# Designing a minibinder against CcmA

The target is the cytochrome c biogenesis ATP-binding export protein CcmA from Shigella flexneri.

Target sequence: MGMLEARELLCERDERTLFSGLSFTLNAGEWVQITGSNGAGKTTLLRLLTGLSRPDAGEVLWQGQPLHQVRDSYHQTLLWIGHQPGIKTRLTALENLHFYHRDGDAAQCLEALAQAGLAGFEDIPVNQLSAGQQRRVALARLWLTRATLWILDEPFTAIDVNGVDRLTQRMAQHTEQGGIVILTTHQPLNVAESKIRRISLTQTRAA

Starting binder: GRRRRRRRRDPLFDKIDVYVQPFFSNGLDDDDDDDGGLSTLDRLIRYLEKHFSKDDIEEMADDILALYLVFSR

Predicted complex (target, then binder):
């Protein structure tokens, strides 16, 4: 029994099938990259896996149960960082982390920001930070989250090589501890190929 | 070009956030339309569509998701 299962997913948009009959099972410790051209449905698939949108057919299961039956517990196990960072730009970096991680103390939030490369920027309103720095505020959550399942849409956008290495190491630690990471990226992953599982969305039409 | 938003304008995320909290705290998630067991997120999106265009909702889908996860806990 897999931890996360996609079962015969069908998703159509307009006159186009993004994917059909898509099935896979993810187990604890798996690091998964969703691949495919832009417009192939990568973000659509990630949203289906979060349980925040519905497929046209098929289902997603968490620990053997359809998501609608376990919605509250599933979402407590989920970290979602989408293409939009979900950051309140009038708040500081530190205040944003407290918004998302209400039980984290200030020392934990400061350490997370330092790990994300934002040491010294903790008290600056996010709207005064660069786009890359704003992205790093959202990504600092990787060092605070207790979520087992991480779904990350293009997490490396606007991140320099050293930042990518740090994020990659944090994701590797998470999977080594039994967590699941699902991501999209245009960056090559600097990890052993045997550690990364790829799911391709190369077919975009039934015609 | 048009004058671009800088650090002093409210982004769309901050505008949507103002509507999401009342949805959860003021009972605007009341089920006055129980057709087919719509999820709380579906109801939230329908509520936001009363105040924002579909283009705005689509543009901020990821952020709406993030806010939903925070407030639904």
């Amino acid at each position: 029994m897999g931890m996360l299962e996609a079962r015969e997913l069908l998703c159509e948009r307009d006159e186009r099938t993004l994917f059909s009959g898509l099935s896979f099972t993810l187990n604890a410790g798996e690091w998964v990259q969703i691949t495919g051209s832009n417009g192939a449905g990568k973000t659509t698939l990630l949203r289906l896996l979060t349980g925040l949108s519905r497929p046209d057919a098929g289902e997603v299961l968490w620990q053997g149960q359809p998501l609608h039956q376990v919605r509250d517990s599933y979402h407590q196990t989920l970290l979602w960082i989408g293409h939009q960072p979900g950051i309140k730009t009038r708040l500081t970096a530190l205040e944003n982390l407290h918004f998302y991680h209400r039980d984290g103390d200030a020392a934990q939030c400061l350490e997370a920001l330092a790990q994300a490369g934002l040491a010294g920027f903790e008290d600056i309103p996010v709207n005064q930070l660069s786009a890359g720095q704003q992205r790093r505020v959202a990504l600092a959550r990787l060092w605070l989250t207790r979520a087992t399942l991480w779904i990350l849409d293009e997490p490396f956008t606007a991140i320099d090589v050293n930042g990518v290495d740090r994020l990659t190491q944090r994701m590797a630690q998470h999977t080594e501890q039994g967590g699941i990471v699902i991501l999209t990226t245009h960056q090559p992953l600097n990890v052993a190929e045997s550690k990364i599982r790829r799911i391709s969305l190369t077919q975009t039409r039934a015609a | 070009g048009r004058r671009r938003r800088r650090r002093r304008r409210d982004p769309l995320f901050d505008k949507i956030d103002v509507y999401v909290q009342p949805f959860f705290s003021n009972g605007l998630d009341d089920d006055d339309d129980d057709d087919g067991g719509l999820s709380t997120l579906d109801r939230l999106i329908r509520y936001l569509e009363k105040h924002f265009s579909k283009d705005d909702i689509e543009e901020m889908a990821d952020d709406i998701l993030a806010l939903y996860l925070v407030f639904s806990r």

All structures and binding effects here are model predictions, and experiments might show something different.

## The binder's helices and the loop before helix 2

The first variant combines F13L in binder helix 1 with E59D in helix 3. The starting design has no reliable docking position, so neither old residue has contacts to describe. Taken together, the replacements are predicted to be binding-neutral. The binder still finds no definite placement, and the starting sequence remains the working design.

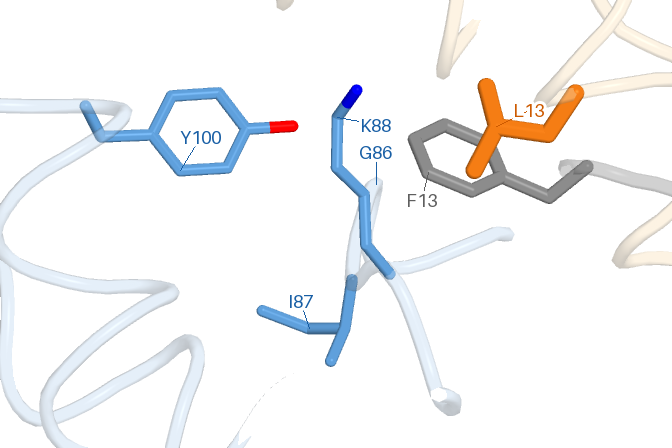
F13L near target G86, I87, K88 and Y100, with the old side chain in gray, the new one in orange and target residues in blue. Here and below, any dashes link polar atoms that lie close in one sampled model; only those that persist from model to model count as bonds in the text.

Next come S39D, in the loop before helix 2, and A66T in helix 3, again without known contacts to start from. With these engineered in, the target is predicted to find the binder a tighter partner, and this becomes the working design. D39 lies against target R71 and forms a salt bridge with it, while T66 rests on target Y100. Either could help settle the binder in place.

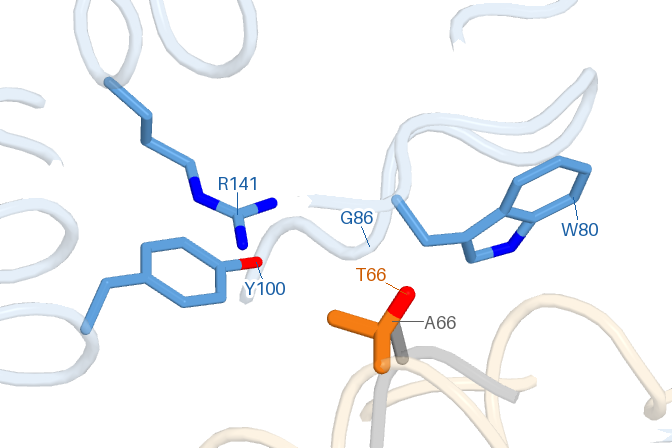
A66T with target W80, G86, Y100 and R141.

F71Y and R73Q alter the binder's C-terminal end, where F71 sits against target F99 and R73 only grazes target Q76. Carrying both, the modelled complex appears more stable than the working design, so both are kept. Y71 retains the F99 contact, and Q73 hydrogen bonds to the backbone of target H75. Binder D14 gains a salt bridge with target K88, though T66 leaves Y100. The new polar contacts may explain the gain, but the replacements' shares cannot be separated.

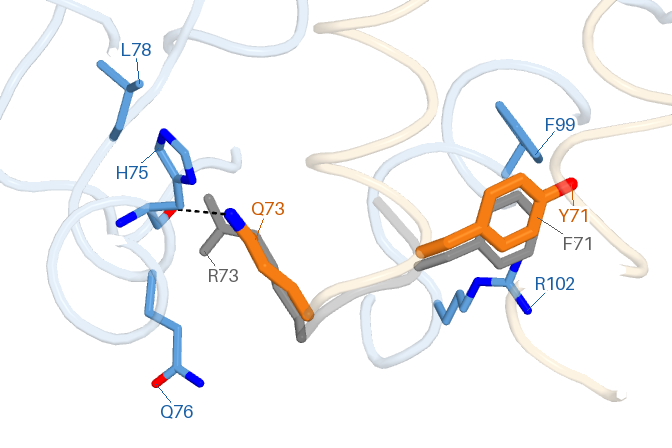
R73Q and F71Y with target H75, Q76, L78, F99 and R102.

D10Q in helix 1 and G37S in the loop replace residues with no lasting hold on the target. The pair appears binding-neutral in the model and is not adopted. Q10 reaches target T89 while S37 stays unengaged, suggesting that a peripheral touch adds little.

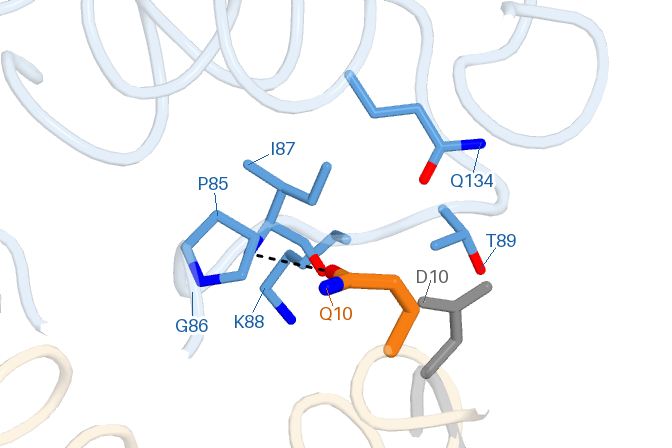
D10Q with target P85, G86, I87, K88, T89 and Q134.

## Around target F99, R71 and W80

G37D changes the same free loop position, and Y71D replaces the binder ring lying on target F99. The target is predicted to find this variant a looser partner, so the working design stays. Neither aspartate makes a steady contact, and the D14 bridge to target K88 goes, although Q73 picks up the backbone of target L78. A short, charged side chain is probably a poor substitute for a ring beside phenylalanine, but G37D may also contribute.

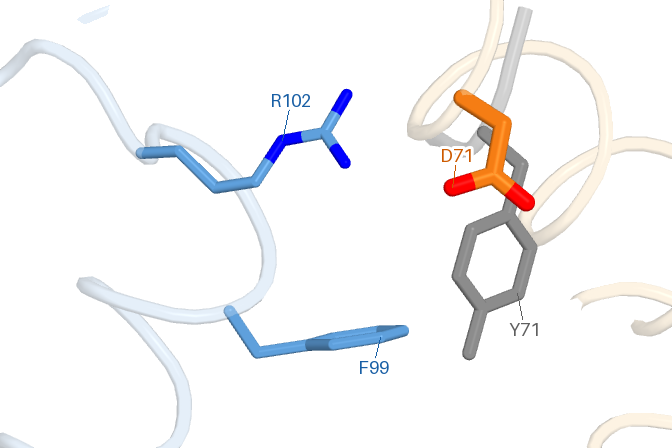
Y71D with target F99 and R102.

R9Q changes a helix 1 residue with no regular partner, while D39T replaces the aspartate paired with target R71. With both, the computed complex appears less stable than the working design, and they are dropped. Q9 remains free. T39 still touches R71 but cannot form a salt bridge, binder L41 loses its contact with that arginine, and D14 loses target K88. The missing charge at 39 is the likeliest cause.

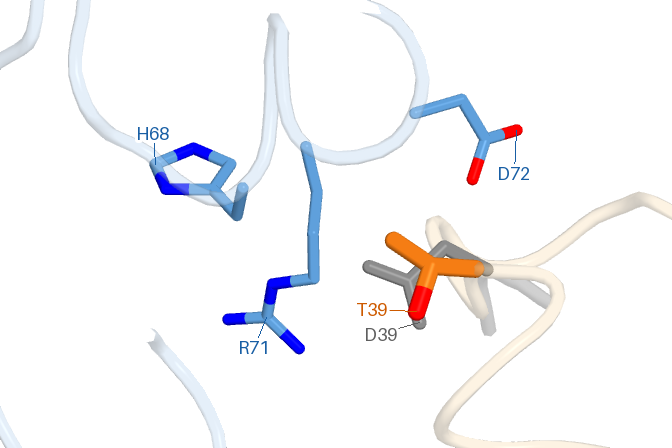
D39T with target H68, R71 and D72.

The next variant pairs D62S with Q73R. In helix 3, D62 forms a salt bridge with target R47, lies against W80, G82 and Q84, and hydrogen bonds to the backbone of H83 and Q84. Binder Q73 holds the backbone of target H75. Together, the replacements are predicted to disfavor binding and are set aside. S62 touches and hydrogen bonds to W80 but gives up the other partners, and R73 merely brushes Q76. Binder D14 and L69 also lose target K88 and L78, respectively. Lost polar contacts at either replaced position could be responsible.

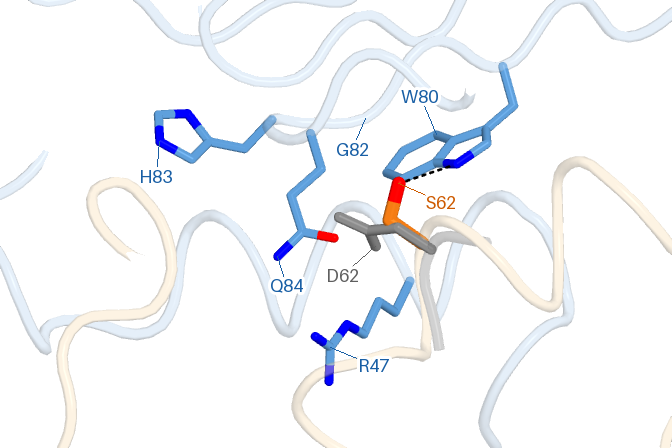
D62S with target R47, W80, G82, H83 and Q84.

D62S again replaces the partner of target R47, now alongside Y68S, where the binder tyrosine leans on and hydrogen bonds to target H75. The target is expected to find this a looser partner, leaving the working design unchanged. S62 touches only target Q84, and S68 hardly reaches target L52. Binder D63 gains a hydrogen bond to the target G86 backbone, while D42 loses a bridge to target R54. Serine seems too small at 68 and lacks the charge at 62, though neither is tested alone.

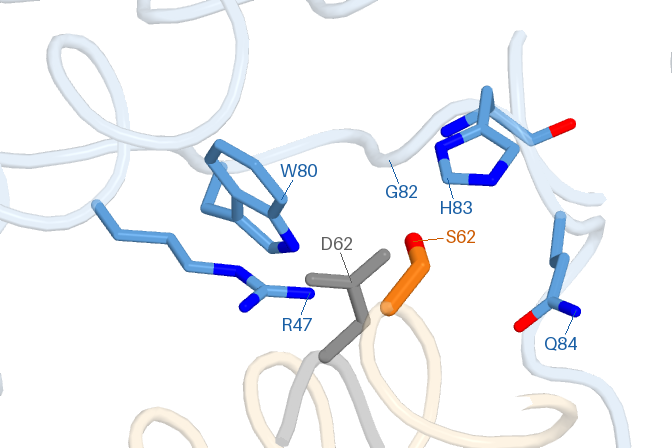
D62S beside target R47, W80, G82, H83 and Q84.

## Helix 1 and the face around target H75

F13Y and S72T each add a small group. Binder F13 lies across target G86, I87, K88 and F99, and S72 just skims target Q76. Carrying them, the modelled complex appears as stable as the working design, which is retained. Y13 hydrogen bonds to the G86 backbone and keeps its other neighbors except F99. T72 makes a backbone hydrogen bond with Q76, and Q73 bonds to the target L78 backbone. These bonds may only repay the cost of shedding water.

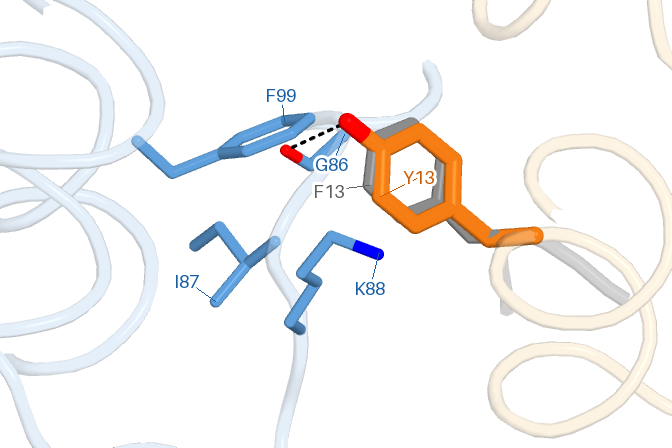
F13Y with target G86, I87, K88 and F99.

E59D returns, at a position with no steady target contact, together with Y68M, which replaces the ring stacked against and hydrogen bonded to target H75. The pair is predicted to favor binding and joins the working design. D59 stays unengaged, and M68 covers H75 without the hydrogen bond. Binder T40 gains a backbone hydrogen bond with target D72, and A61 meets target L52. Flexible methionine may let the binder seat more closely while supplying bulk that serine lacks, although E59D could play a part.

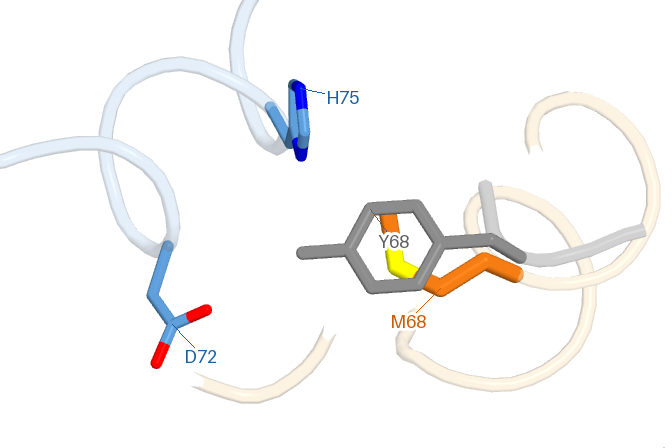
Y68M with target D72 and H75.

D39S and L69F follow. Binder D39 bridges to target R71, despite the nearby negative charge of target D72, and L69 nestles against target H75 and L78. The target is predicted to find this a far looser partner, and the variant is discarded. The binder shifts position, with S39 only glancing off target R54 and R71, and F69 keeping just L78. Binder T40, D42 and S72 lose polar links to target D72, R71 and Q76, respectively. Both the missing charge and a poorly fitting ring are plausible causes.

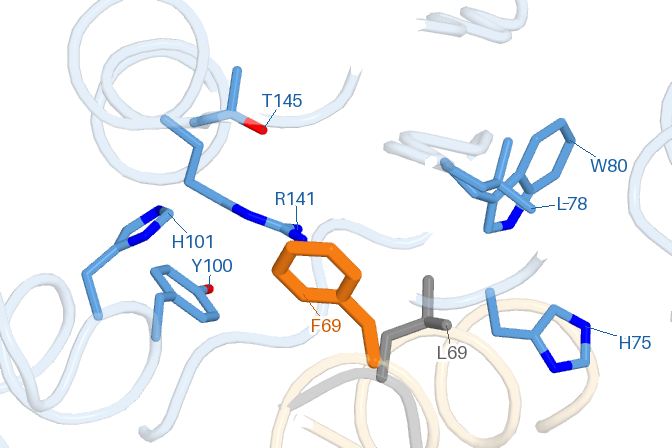
L69F with target H75, L78, W80, Y100, H101, R141 and T145.

R9Y and V70A sit at opposite ends of the binder, with R9 now touching target Q84 and V70 against target F99 and Y100. With both, the computed complex appears more stable, and it becomes the working design. Y9 lies on target P85, while A70 keeps both aromatic neighbors and adds a backbone hydrogen bond with target R102. Binder E58 gains a bridge to target R47 and T66 returns to Y100, though D14 loses K88 and D62 loses the H83 backbone. Rings often pack well on proline, and alanine may let helix 3 approach more closely, so either could be helping.

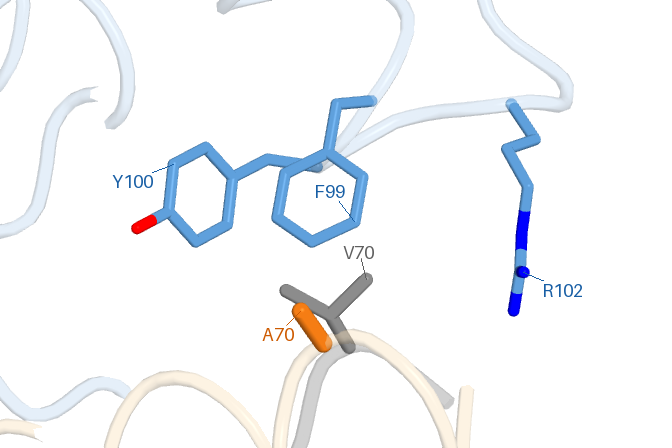
V70A with target F99, Y100 and R102.

D39K reverses the charge facing target R71, and L69I replaces the leucine on target H75 and L78. Together they are predicted to disfavor binding strongly, and neither is kept. The binder moves, K39 has no steady partner, and I69 spreads over target L52, H75, L78 and W80. Binder L38, T40 and D62 make new contacts, but T40 loses its bonds to target D72 and L41 leaves R71. Repulsion between lysine and arginine is a likely factor, though isoleucine's branched shape may matter too.

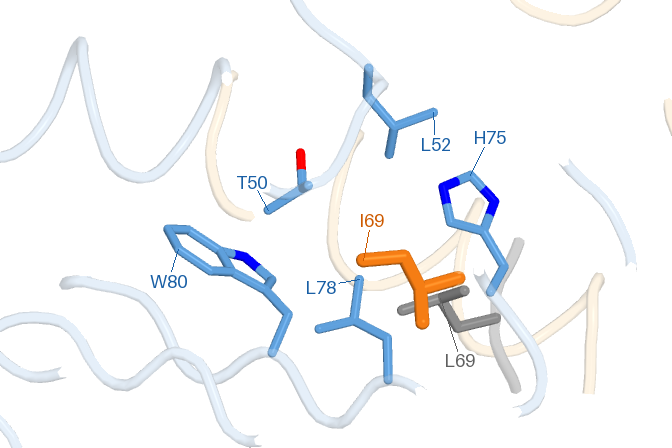
L69I with target T50, L52, H75, L78 and W80.

## Helix 2 and target L52

L28E in the loop and I45R in helix 2 replace residues without persistent target contacts. The model expects the target to find this an unchanged partner, so the working design stands. E28 remains free and R45 scarcely reaches target L52. Binder E58 loses its bridge to target R47 and D62 comes off target W80, and the contacts do not explain why this costs so little.

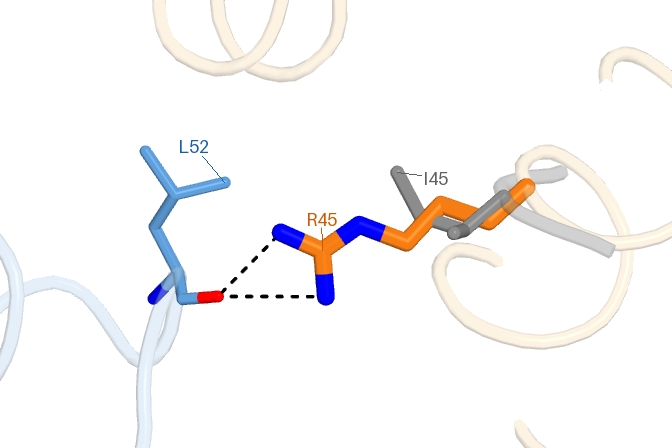
I45R with target L52.

I45R is also paired with D55E in helix 3, where the old residue likewise has no regular partner. The modelled complex appears as stable as the working design, and the pair is not adopted. R45 hydrogen bonds to the target L52 backbone but sits near the positive target R71, so attraction and repulsion may cancel. E55 stays free, and the E58 bridge is again absent.

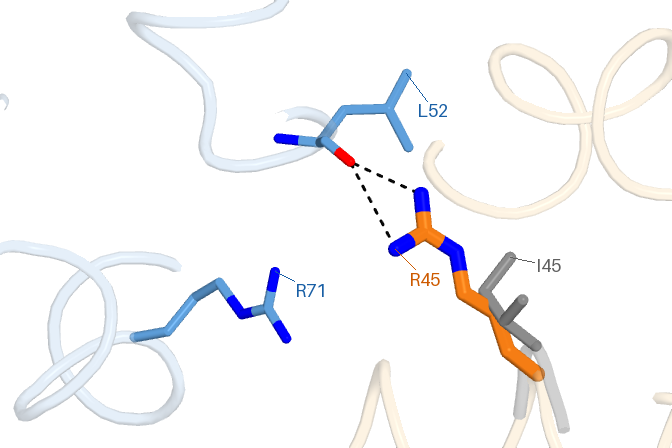
I45R with target L52 and R71.

## The whole interface

The best design carries R9Y, S39D, E59D, A66T, Y68M, V70A, F71Y and R73Q. It is predicted to bind far better than the start, with a confidently modelled interface.

Final binder: GRRRRRRRYDPLFDKIDVYVQPFFSNGLDDDDDDDGGLDTLDRLIRYLEKHFSKDDIEDMADDILTLMLAYSQ

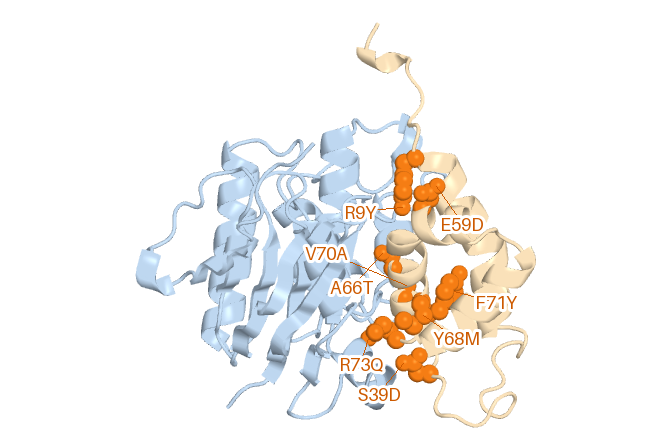
The final complex, with the target in pale blue, the binder in pale orange and side chains that differ from the start as orange spheres.

The predictions favor a largely nonpolar face on helix 3. Binder A61 and L65 cover target L52, with L65 also reaching T50 and W80. Binder M68 and L69 cover target H75, and L69 extends to L78. Binder T66, L67, A70 and Y71 meet the target's F99 and Y100 patch, where a small residue at 70 and a ring at 71 appear to fit. The binder backbone at 70 to 72 hydrogen bonds with target R102 and Q76. On helix 1, aromatic Y9 and F13 lie along the target loop from P85 to K88.

Around this face, the models favor acids opposite the target's basic residues: D39 and D42 at R71, D62 and the seemingly more dispensable E58 at R47, and D17 at K88. Binder T40 supplies hydrogen bonds to target D72, and L41 sits against target L52 and R71.

Since replacements always come in pairs, the cautions are inferences. The predictions argue against removing the negative charge at 39 or 62, and against serine at 68 or aspartate at 71. Leucine is the safer choice at 69, where both alternatives are tested only alongside loss of D39. The replacements tried at 10, 28, 45 and 55 bring no predicted gain.